Biochemist: How does an antibody grip a patch crowded with arginine and lysine, whose charged tips sit on long, greasy stems? That is the problem at this site on the T/G mismatch-specific endonuclease of Pseudomonadota.

Target: MAAIRSRDTKPELIIRKGLHAQGFRFRLQGRDLPGRPDLVFPKYHALLWVHGCFWHGHSCPLFHWPKSREDFWRAKIGRNQERDAATWAAARAAGWRCGVIWECALKGRGRLSPGHDIDSLACWLSSDAVEFCIEGQWIDNAAYPPA

Starting Fv: VH: EVQLVESGGGLIQPGGSLRLSCVVSGFTVSKNDVSWIRQAPGKGLEWVSVIFDRGNTDYADSVKGRFTISRDSSQNTLYLQMNSLRAEDTAVYYCARDDEKFDAWGQGTLVTVSS VL: DIQMTQSPSPLSASVGDRVTITCQASQDIDNFLNWYQQKPGKAPKLLIHDASTLQAGVPSRFSGSGSGTDFTFTISSLQPEDIATYYCQQNYSYPATFGGGTKVEIK

In silico complex, binder last:
């Protein structure tokens, strides 16, 4: 139950189900890989991280600093960001293709159209492109395209 | 008609090396994922290794670092180089087309690792 | 790695009996489960993929059902030629893993 909760966040589950529906197969969590990516795609030599915008301090409208215990949260999120950068660099140096999907691409006002995130990821996996990043679309904190 | 034919099995001492071949007809080895799967005598099935259509590979932990899967597109042949063989590697080795299921298999080749 | 547990093993039944084999995955694998038949001295043969889809040419007496962690393989009326060992296998993630097998015999 606890391990399922840590792996089965709503954004990660959306990605896993969408990829399986399109015929992609993967390993769950790469314990022996830099940063223990959320998904490993052996066929495509690719790693994927599904980042929560709060926990990783994403520069998007879903993130704002907590008003209480600010020193604690700045240190914690800062360590997460440093670890993210080091992890990405290590995986790339080891020859892996690396991707990230931010929570804001999957939910909230900036989310991309239904299925767009999965189609973009599938396109990247099948391509020769080395890196992938998808995030929500915003114009002055409005959903993209503007409503 | 899809056919896979393994060869190269035999008796080898522990620590020895052996190379298995799998000659494929009916599909192109370099345009498909192809796996090795083994079965110890009287035991169940164990996936060993895959080479994917794009040429990258993956291995079971039990053989990683000792076995190398490869292919020769001009001969439409899959190989398994087995080094540092152990008694527990004794098995019938099958090659199989890996299309999210193992839908075509060879007849297997027996590898026996014994003093 | 995802562990697959099969039961029963072994299994004895009479011709005409309904035979049921179960397979349990150590985690949710949706419907990414295949069933194979292996006769003595022969390579495995794929019977069912995606938990319930019969391969072309497989007799309709064979069926599969289930999703998540619990799966069932059924022979509706056992025939003498169905004497074999049956294996489940998950293809949800690498490494691909197999159940321990169920040997079906005629009593």
């Amino acid at each position: 139950m606890a391990a399922i909760r840590s792996r089965d966040t709503k954004p990660e589950l959306i990605i896993r189900k969408g990829l399986h529906a399109q015929g992609f197969r993967f390993r769950l969590q790469g314990r022996d890989l830099p940063g223990r990516p959320d998904l490993v795609f052996p066929k495509y030599h690719a790693l994927l991280w599904v980042h929560g915008c709060f926990w990783h301090g994403h520069s998007c409208p879903l993130f704002h600093w907590p008003k209480s215990r600010e020193d604690f949260w700045r240190a914690k999120i800062g360590r997460n960001q440093e670890r993210d950068a080091a992890t990405w660099a290590a995986a790339r140096a080891a020859g892996w293709r690396c991707g990230v999907i931010w929570e804001c691409a999957l939910k909230g006002r900036g989310r991309l159209s239904p299925g767009h995130d999965i189609d973009s990821l599938a396109c990247w996996l099948s391509s020769d492109a080395v890196e992938f990043c998808i995030e929500g679309q915003w114009i002055d904190n409005a959903a993209y395209p503007p409503a | 008609e899809v056919q896979l034919v393994e060869s190269g099995g035999g008796l080898i001492q522990p620590g020895g090396s052996l190379r298995l071949s799998c000659v494929v007809s009916g599909f192109t080895v370099s345009k498909n994922d192809v796996s090795w799967i083994r079965q110890a005598p009287g035991k169940g099935l164990e996936w060993v290794s895959v080479i994917f259509d794009r040429g990258n590979t993956d291995y079971a932990d039990s053989v990683k670092g000792r076995f190398t899967i490869s292919r020769d597109s001009s001969q439409n042949t899959l190989y398994l180089q087995m080094n540092s063989l152990r008694a527990e590697d004794t098995a019938v080795y099958y090659c199989a087309r890996d299309d999210e299921k193992f839908d075509a298999w060879g007849q297997g080749t027996l590898v026996t690792v014994s003093s | 790695d995802i562990q697959m547990t099969q039961s029963p093993s072994p299994l004895s039944a009479s011709v005409g009996d309904r035979v049921t084999i179960t397979c349990q995955a150590s985690q949710d694998i949706d419907n990414f489960l295949n069933w194979y038949q292996q006769k003595p001295g022969k390579a495995p043969k794929l019977l069912i993929h995606d938990a319930s889809t019969l391969q072309a040419g497989v007799p309709s007496r064979f069926s599969g059902s289930g999703s998540g962690t619990d799966f069932t393989f059924t022979i509706s009326s056992l025939q003498p030629e169905d004497i074999a060992t049956y294996y489940c296998q998950q293809n949800y993630s690498y490494p691909a893993t197999f159940g321990g097998g169920t040997k079906v015999e005629i009593k």

Structural biologist: Every structure and outcome here is computed rather than measured. Numbering is sequential along each chain. Antibody residues carry VH or VL; all others are the target's.

Biochemist: The first trial is VH F52N + VL F32M + VL Y94N. What do those rings touch?

Structural biologist: VH Phe52 in CDR-H2 rests on Pro42 and Lys43, VL Phe32 in CDR-L1 on His20 and Arg25, and VL Tyr94 in CDR-L3 on Arg27 and Pro42. Computed binding goes down sharply. No reliable pose emerges, so lost packing is only a plausible cause.

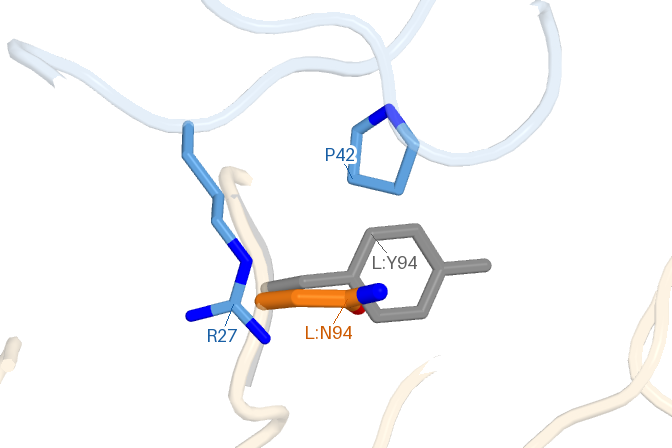
VL Y94N overlaid on the parent's pose, with the old side chain gray, the new orange, and target Arg27 and Pro42 blue. Throughout, dashed lines are the polar contacts of just the one model drawn; the text goes by what most predictions agree on, which may be fewer bonds.

Biochemist: What about VL F32Y + VL Y92D? Both old rings meet His20, with VL Phe32 also reaching Arg25 and VL Tyr92 Leu28.

Structural biologist: It ranks about level, so the parent, our best design so far, stays. VL Tyr32 keeps only His20, while VL Asp92 loses Leu28 but forms a salt bridge with Arg16, perhaps offsetting the lost packing.

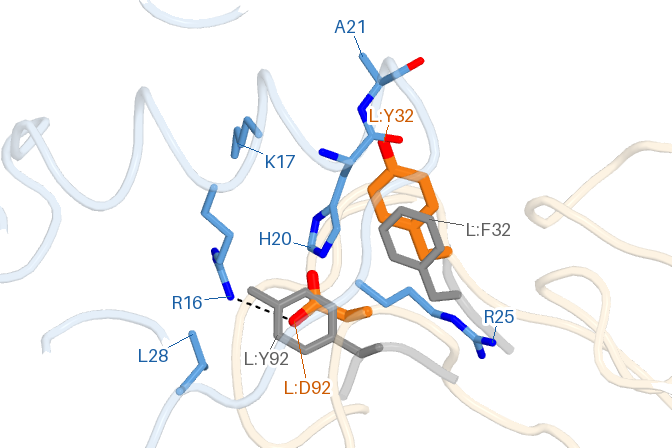
VL F32Y + VL Y92D with target Arg16, His20, Arg25 and Leu28.

Biochemist: And VL Y92F + VL Y94H, changing the tyrosines against His20 and Leu28, and against Arg27 and Pro42?

Structural biologist: The pair is expected to hurt. Without a trustworthy pose, I cannot separate the missing hydroxyl from the smaller, more polar ring.

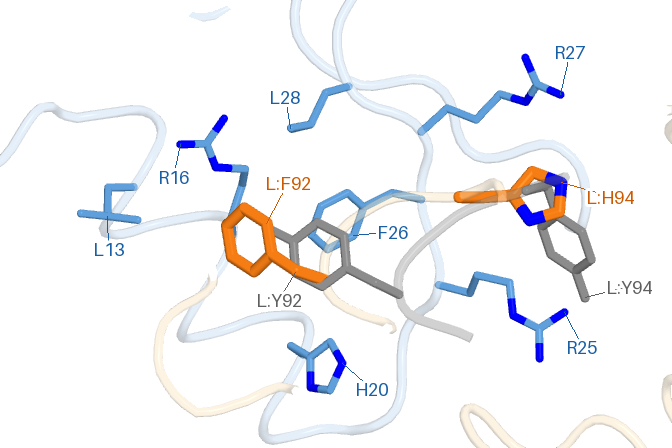
VL Y92F + VL Y94H with target His20, Arg27 and Leu28.

Biochemist: Take VH D33Y + VH E100W + VL F32D. The two old acids pair with Lys43 and Arg25 respectively, and VL Phe32 covers His20 and Arg25.

Structural biologist: This ranks far lower, with no dependable geometry. Giving up salt bridges while putting charge at a packing position may be too costly.

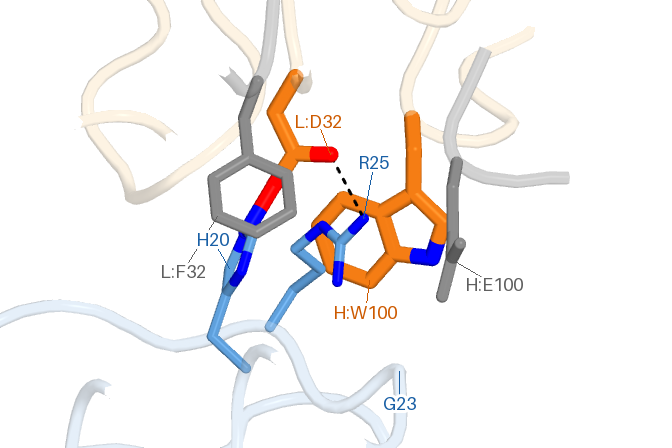
VH E100W + VL F32D with target His20, Gly23 and Arg25.

Biochemist: How about VL Y94D + VL P95Y? The tyrosine lies against Arg27 and Pro42, while the proline grazes Arg27.

Structural biologist: It is less likely to bind, by the model, and its placement is uncertain. An acid near arginine may not substitute for a ring, or losing proline may reshape CDR-L3.

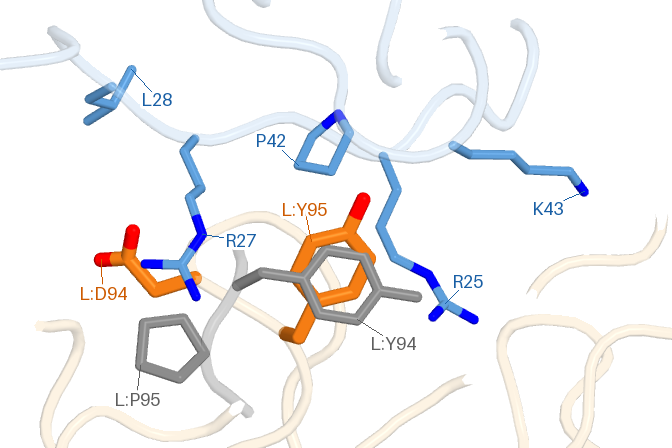
VL Y94D + VL P95Y with target Arg25, Arg27 and Pro42.

Biochemist: What does VH F52Q + VL F32H do? The first phenylalanine covers Pro42 and Lys43, the second His20 and Arg25.

Structural biologist: It is predicted to impair binding severely. There is no credible pose to inspect, but I suspect at least one position needs a more hydrophobic side chain.

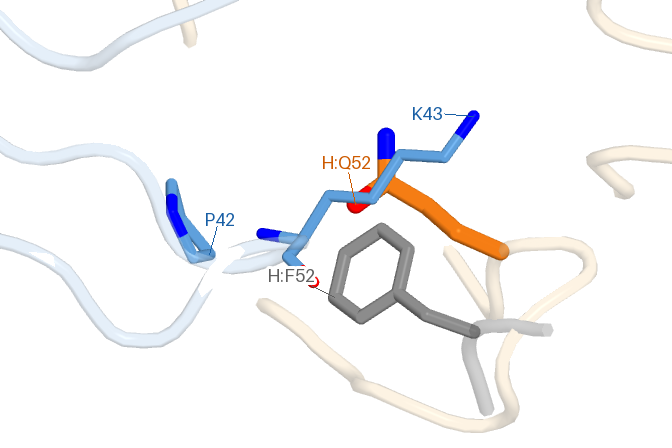
VH F52Q with target Pro42 and Lys43.

Biochemist: Next is VH F52Y + VH E100K + VL N91S. The ring sits on Pro42 and Lys43, the CDR-H3 glutamate pairs with Arg25, and the asparagine brushes Arg25.

Structural biologist: Computed binding goes up, and this becomes the parent. VH Tyr52 keeps the same partners, VH Lys100 lies along Gly23 and Arg25, and VL Ser91 remains peripheral. VH Arg54 and VH Asn56 gain packing against Lys43. Lysine beside arginine is surprising, though its hydrocarbon stem may supply useful surface. No single replacement can take the credit.

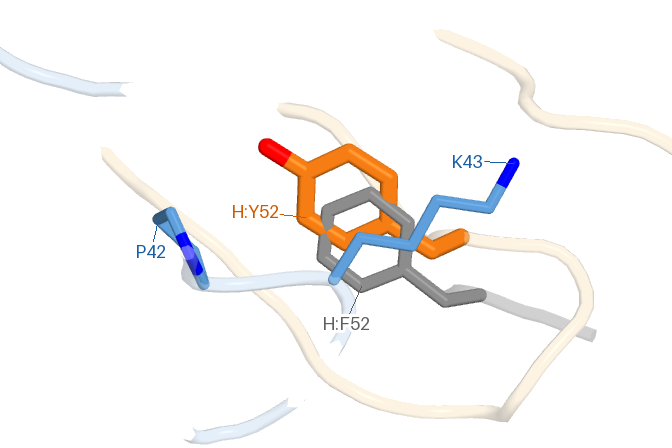
VH F52Y with target Pro42 and Lys43.

Biochemist: Then VH D33N + VH D53E + VH D98A? The first two aspartates form salt bridges with Lys43, the third with Arg25.

Structural biologist: That design ranks far below the parent and cannot be placed reliably. Removing two negative charges facing basic residues is a likely cause, though the longer glutamate could also fit poorly.

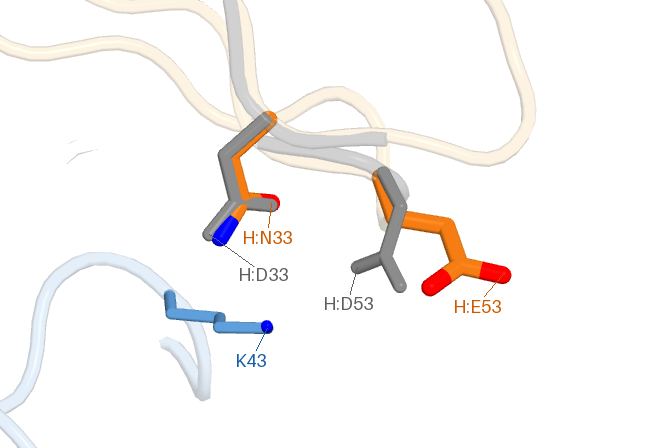
VH D33N + VH D53E overlaid on the parent's pose, with target Lys43.

Biochemist: Consider VH T57P + VH D58P + VL Y94H. The threonine skims Pro42, and the aspartate touches it while pairing with Arg27. The tyrosine now contacts Arg25 and shares a backbone hydrogen bond with Phe26.

Structural biologist: These are expected to hurt badly. The pose is unresolved, but consecutive prolines could distort CDR-H2, and Arg27 loses its acidic partner.

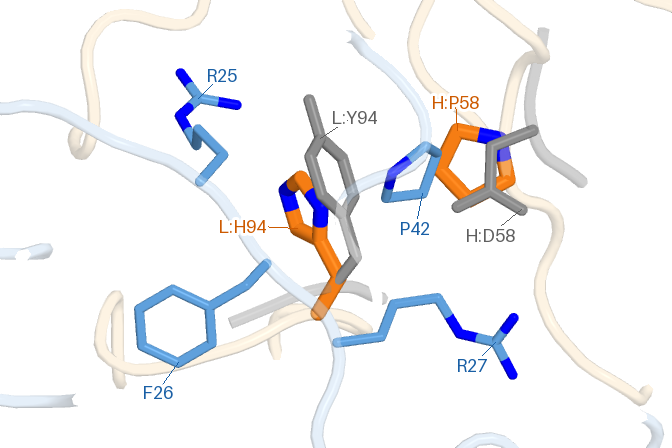
VH D58P + VL Y94H with target Arg25, Phe26, Arg27 and Pro42.

Biochemist: What of VH N56Y + VH Y59Q? The asparagine hydrogen-bonds to the backbone of Pro42 and Lys43, and the tyrosine's backbone bonds to Arg27.

Structural biologist: Computed binding goes up greatly, and both are carried forward. VH Tyr56 settles against Tyr44 and His45, while VH Gln59 only grazes Arg27. VH Arg54 gains hydrogen bonds to the Leu125 and Ser127 backbones and a salt bridge with Asp128. The new aromatic packing plausibly outweighs the lost hydrogen bonds, although neither replacement is tested alone.

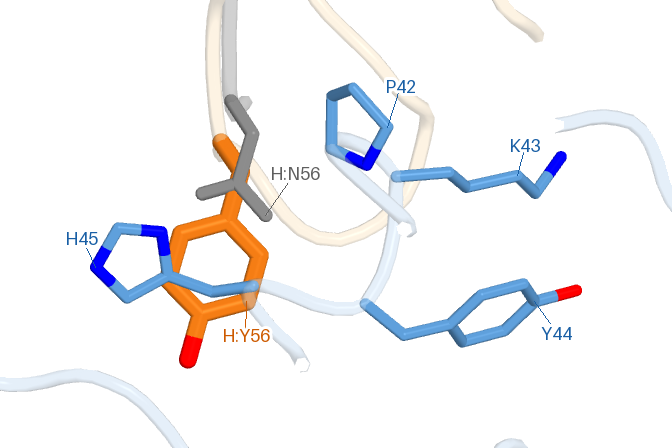
VH N56Y with target Pro42, Lys43, Tyr44 and His45.

Biochemist: And VH Y52F + VL F32L? The tyrosine lies over Pro42 and Lys43, the phenylalanine over His20 and Arg25.

Structural biologist: The pair is predicted to improve binding and makes the new parent. Both positions keep their partners, and VL Tyr92 adds packing against Arg16. Apparently VH position 52 can do without a hydroxyl, and VL position 32 can supply hydrophobic contact without a ring.

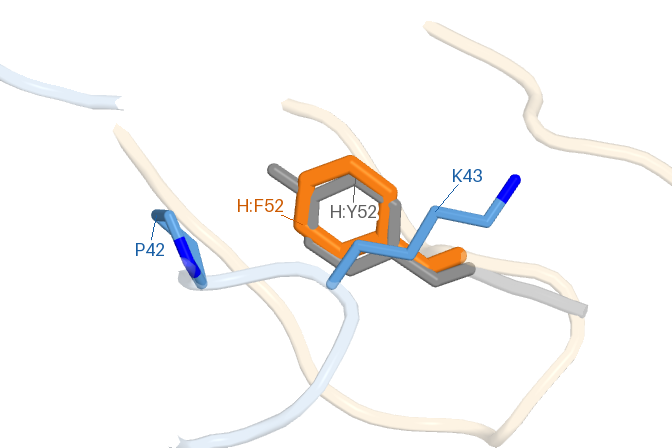
VH Y52F with target Pro42 and Lys43.

Biochemist: How does VH D53S + VL Y92E fare? The aspartate now hardly reaches Lys43, while the tyrosine spans Arg16, His20 and Leu28.

Structural biologist: It is far less likely to bind, by the model. VL Glu92 pairs with Arg16 and keeps His20 but loses Leu28, and nearby VL contacts with Arg25 and Phe26 disappear. VH Ser53 stays marginal. Lost packing or lost charge near Lys43 may matter, but aspartate at VL position 92 is tolerated in an earlier pairing, so the contacts do not fully explain the drop.

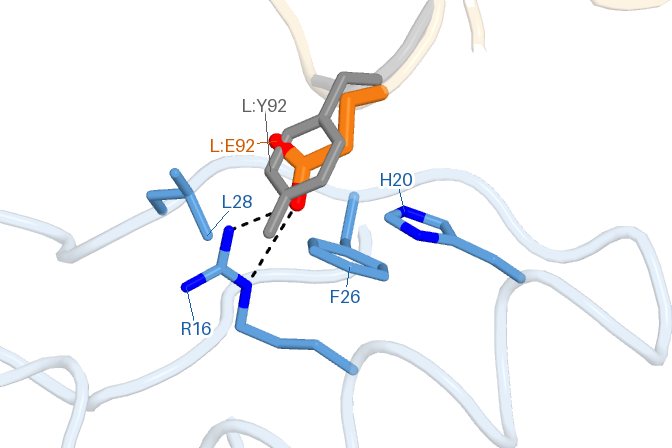
VL Y92E with target Arg16, His20, Phe26 and Leu28.

Biochemist: What happens with VH Y56I + VH D58F? The tyrosine meets Tyr44 and His45, the aspartate Arg27 and Pro42.

Structural biologist: Computed binding goes down steeply. Both new residues keep those neighbours, but the Arg27 salt bridge is gone, as is a backbone hydrogen bond from VH Gln59 to Arg27. That arginine probably needs polar partners, and isoleucine may also be a poor substitute for a flat ring.

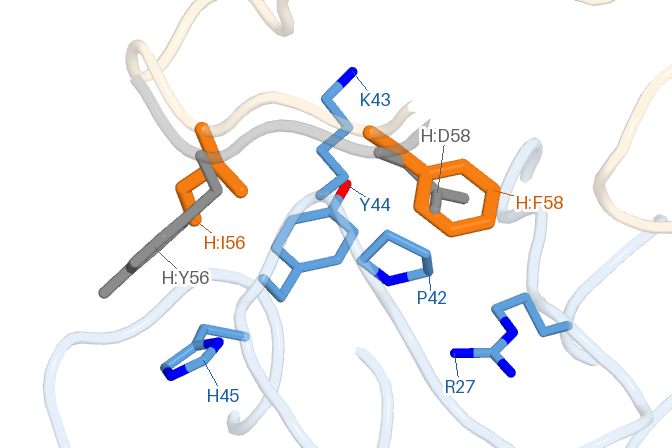
VH Y56I + VH D58F with target Arg27, Pro42, Tyr44 and His45.

Biochemist: Now VH R54Q + VL Y94F. The arginine touches Tyr44 and bonds to the Ser126 and Ser127 backbones, but sits near Arg97. The tyrosine contacts Arg25, Phe26, Arg27 and Pro42.

Structural biologist: Predicted binding is essentially unchanged, so the parent stays. VL Phe94 keeps those contacts, suggesting the hydroxyl is dispensable. VH Gln54 makes little contact, but relief of repulsion from Arg97 and new salt bridges from VH Asp33 and VH Asp98 to Arg25 may compensate.

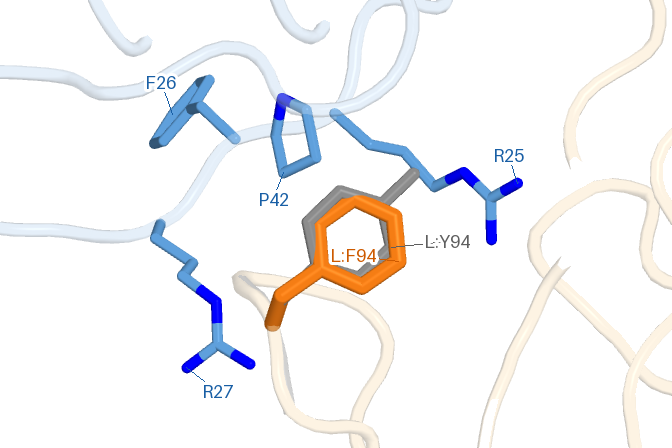
VL Y94F with target Arg25, Phe26, Arg27 and Pro42.

Biochemist: And VL S91N + VL Y92W? The serine's backbone bonds to Arg25, and the tyrosine lies across Arg16, His20 and Leu28.

Structural biologist: It ranks lower. VL Asn91 preserves the backbone bond, while VL Trp92 keeps Arg16 and His20 but misses Leu28. The bulkier ring may fit less well.

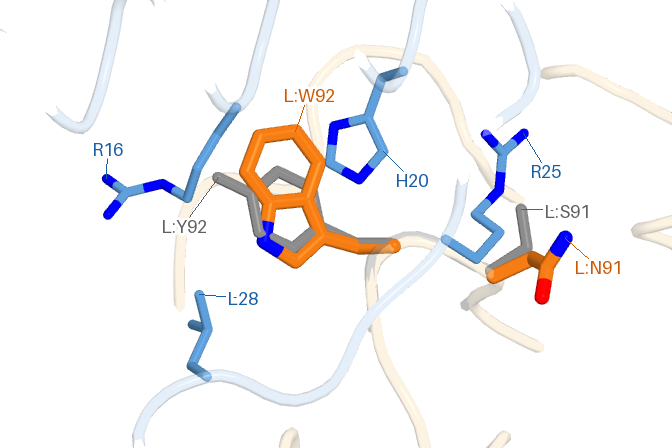
VL S91N + VL Y92W with target Arg16, His20, Arg25 and Leu28.

Biochemist: Which design comes out best overall?

Structural biologist: The one carrying VH N56Y + VH Y59Q + VH E100K + VL F32L + VL N91S. It ranks far higher than the start, with a confidently predicted interface.

Its sequence: VH: EVQLVESGGGLIQPGGSLRLSCVVSGFTVSKNDVSWIRQAPGKGLEWVSVIFDRGYTDQADSVKGRFTISRDSSQNTLYLQMNSLRAEDTAVYYCARDDKKFDAWGQGTLVTVSS VL: DIQMTQSPSPLSASVGDRVTITCQASQDIDNLLNWYQQKPGKAPKLLIHDASTLQAGVPSRFSGSGSGTDFTFTISSLQPEDIATYYCQQSYSYPATFGGGTKVEIK

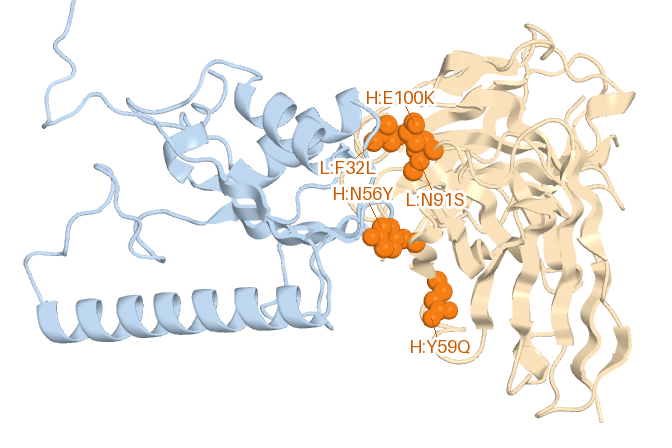
The whole final complex, with the target pale blue, the binder pale orange and side chains that differ from the start as orange spheres.

Biochemist: So what does this target want from a binder?

Structural biologist: The predictions favor broad packing supported by well-placed acids. In VH, that means an aromatic residue at 52 against Pro42 and Lys43, tyrosine at 56 against Tyr44 and His45, and aspartates at 33 and 58 for Lys43 and Arg27. In VL, they favor leucine or phenylalanine at 32 against His20 and Arg25, tyrosine at 92 reaching Leu28, and tyrosine or phenylalanine at 94 along Arg25 to Arg27.

They argue against stripping those acids, putting consecutive prolines in CDR-H2, or trading rings for smaller polar residues merely because the target is basic. Even lysine is accommodated at VH position 100. Since the replacements all come in groups, each preference remains an inference.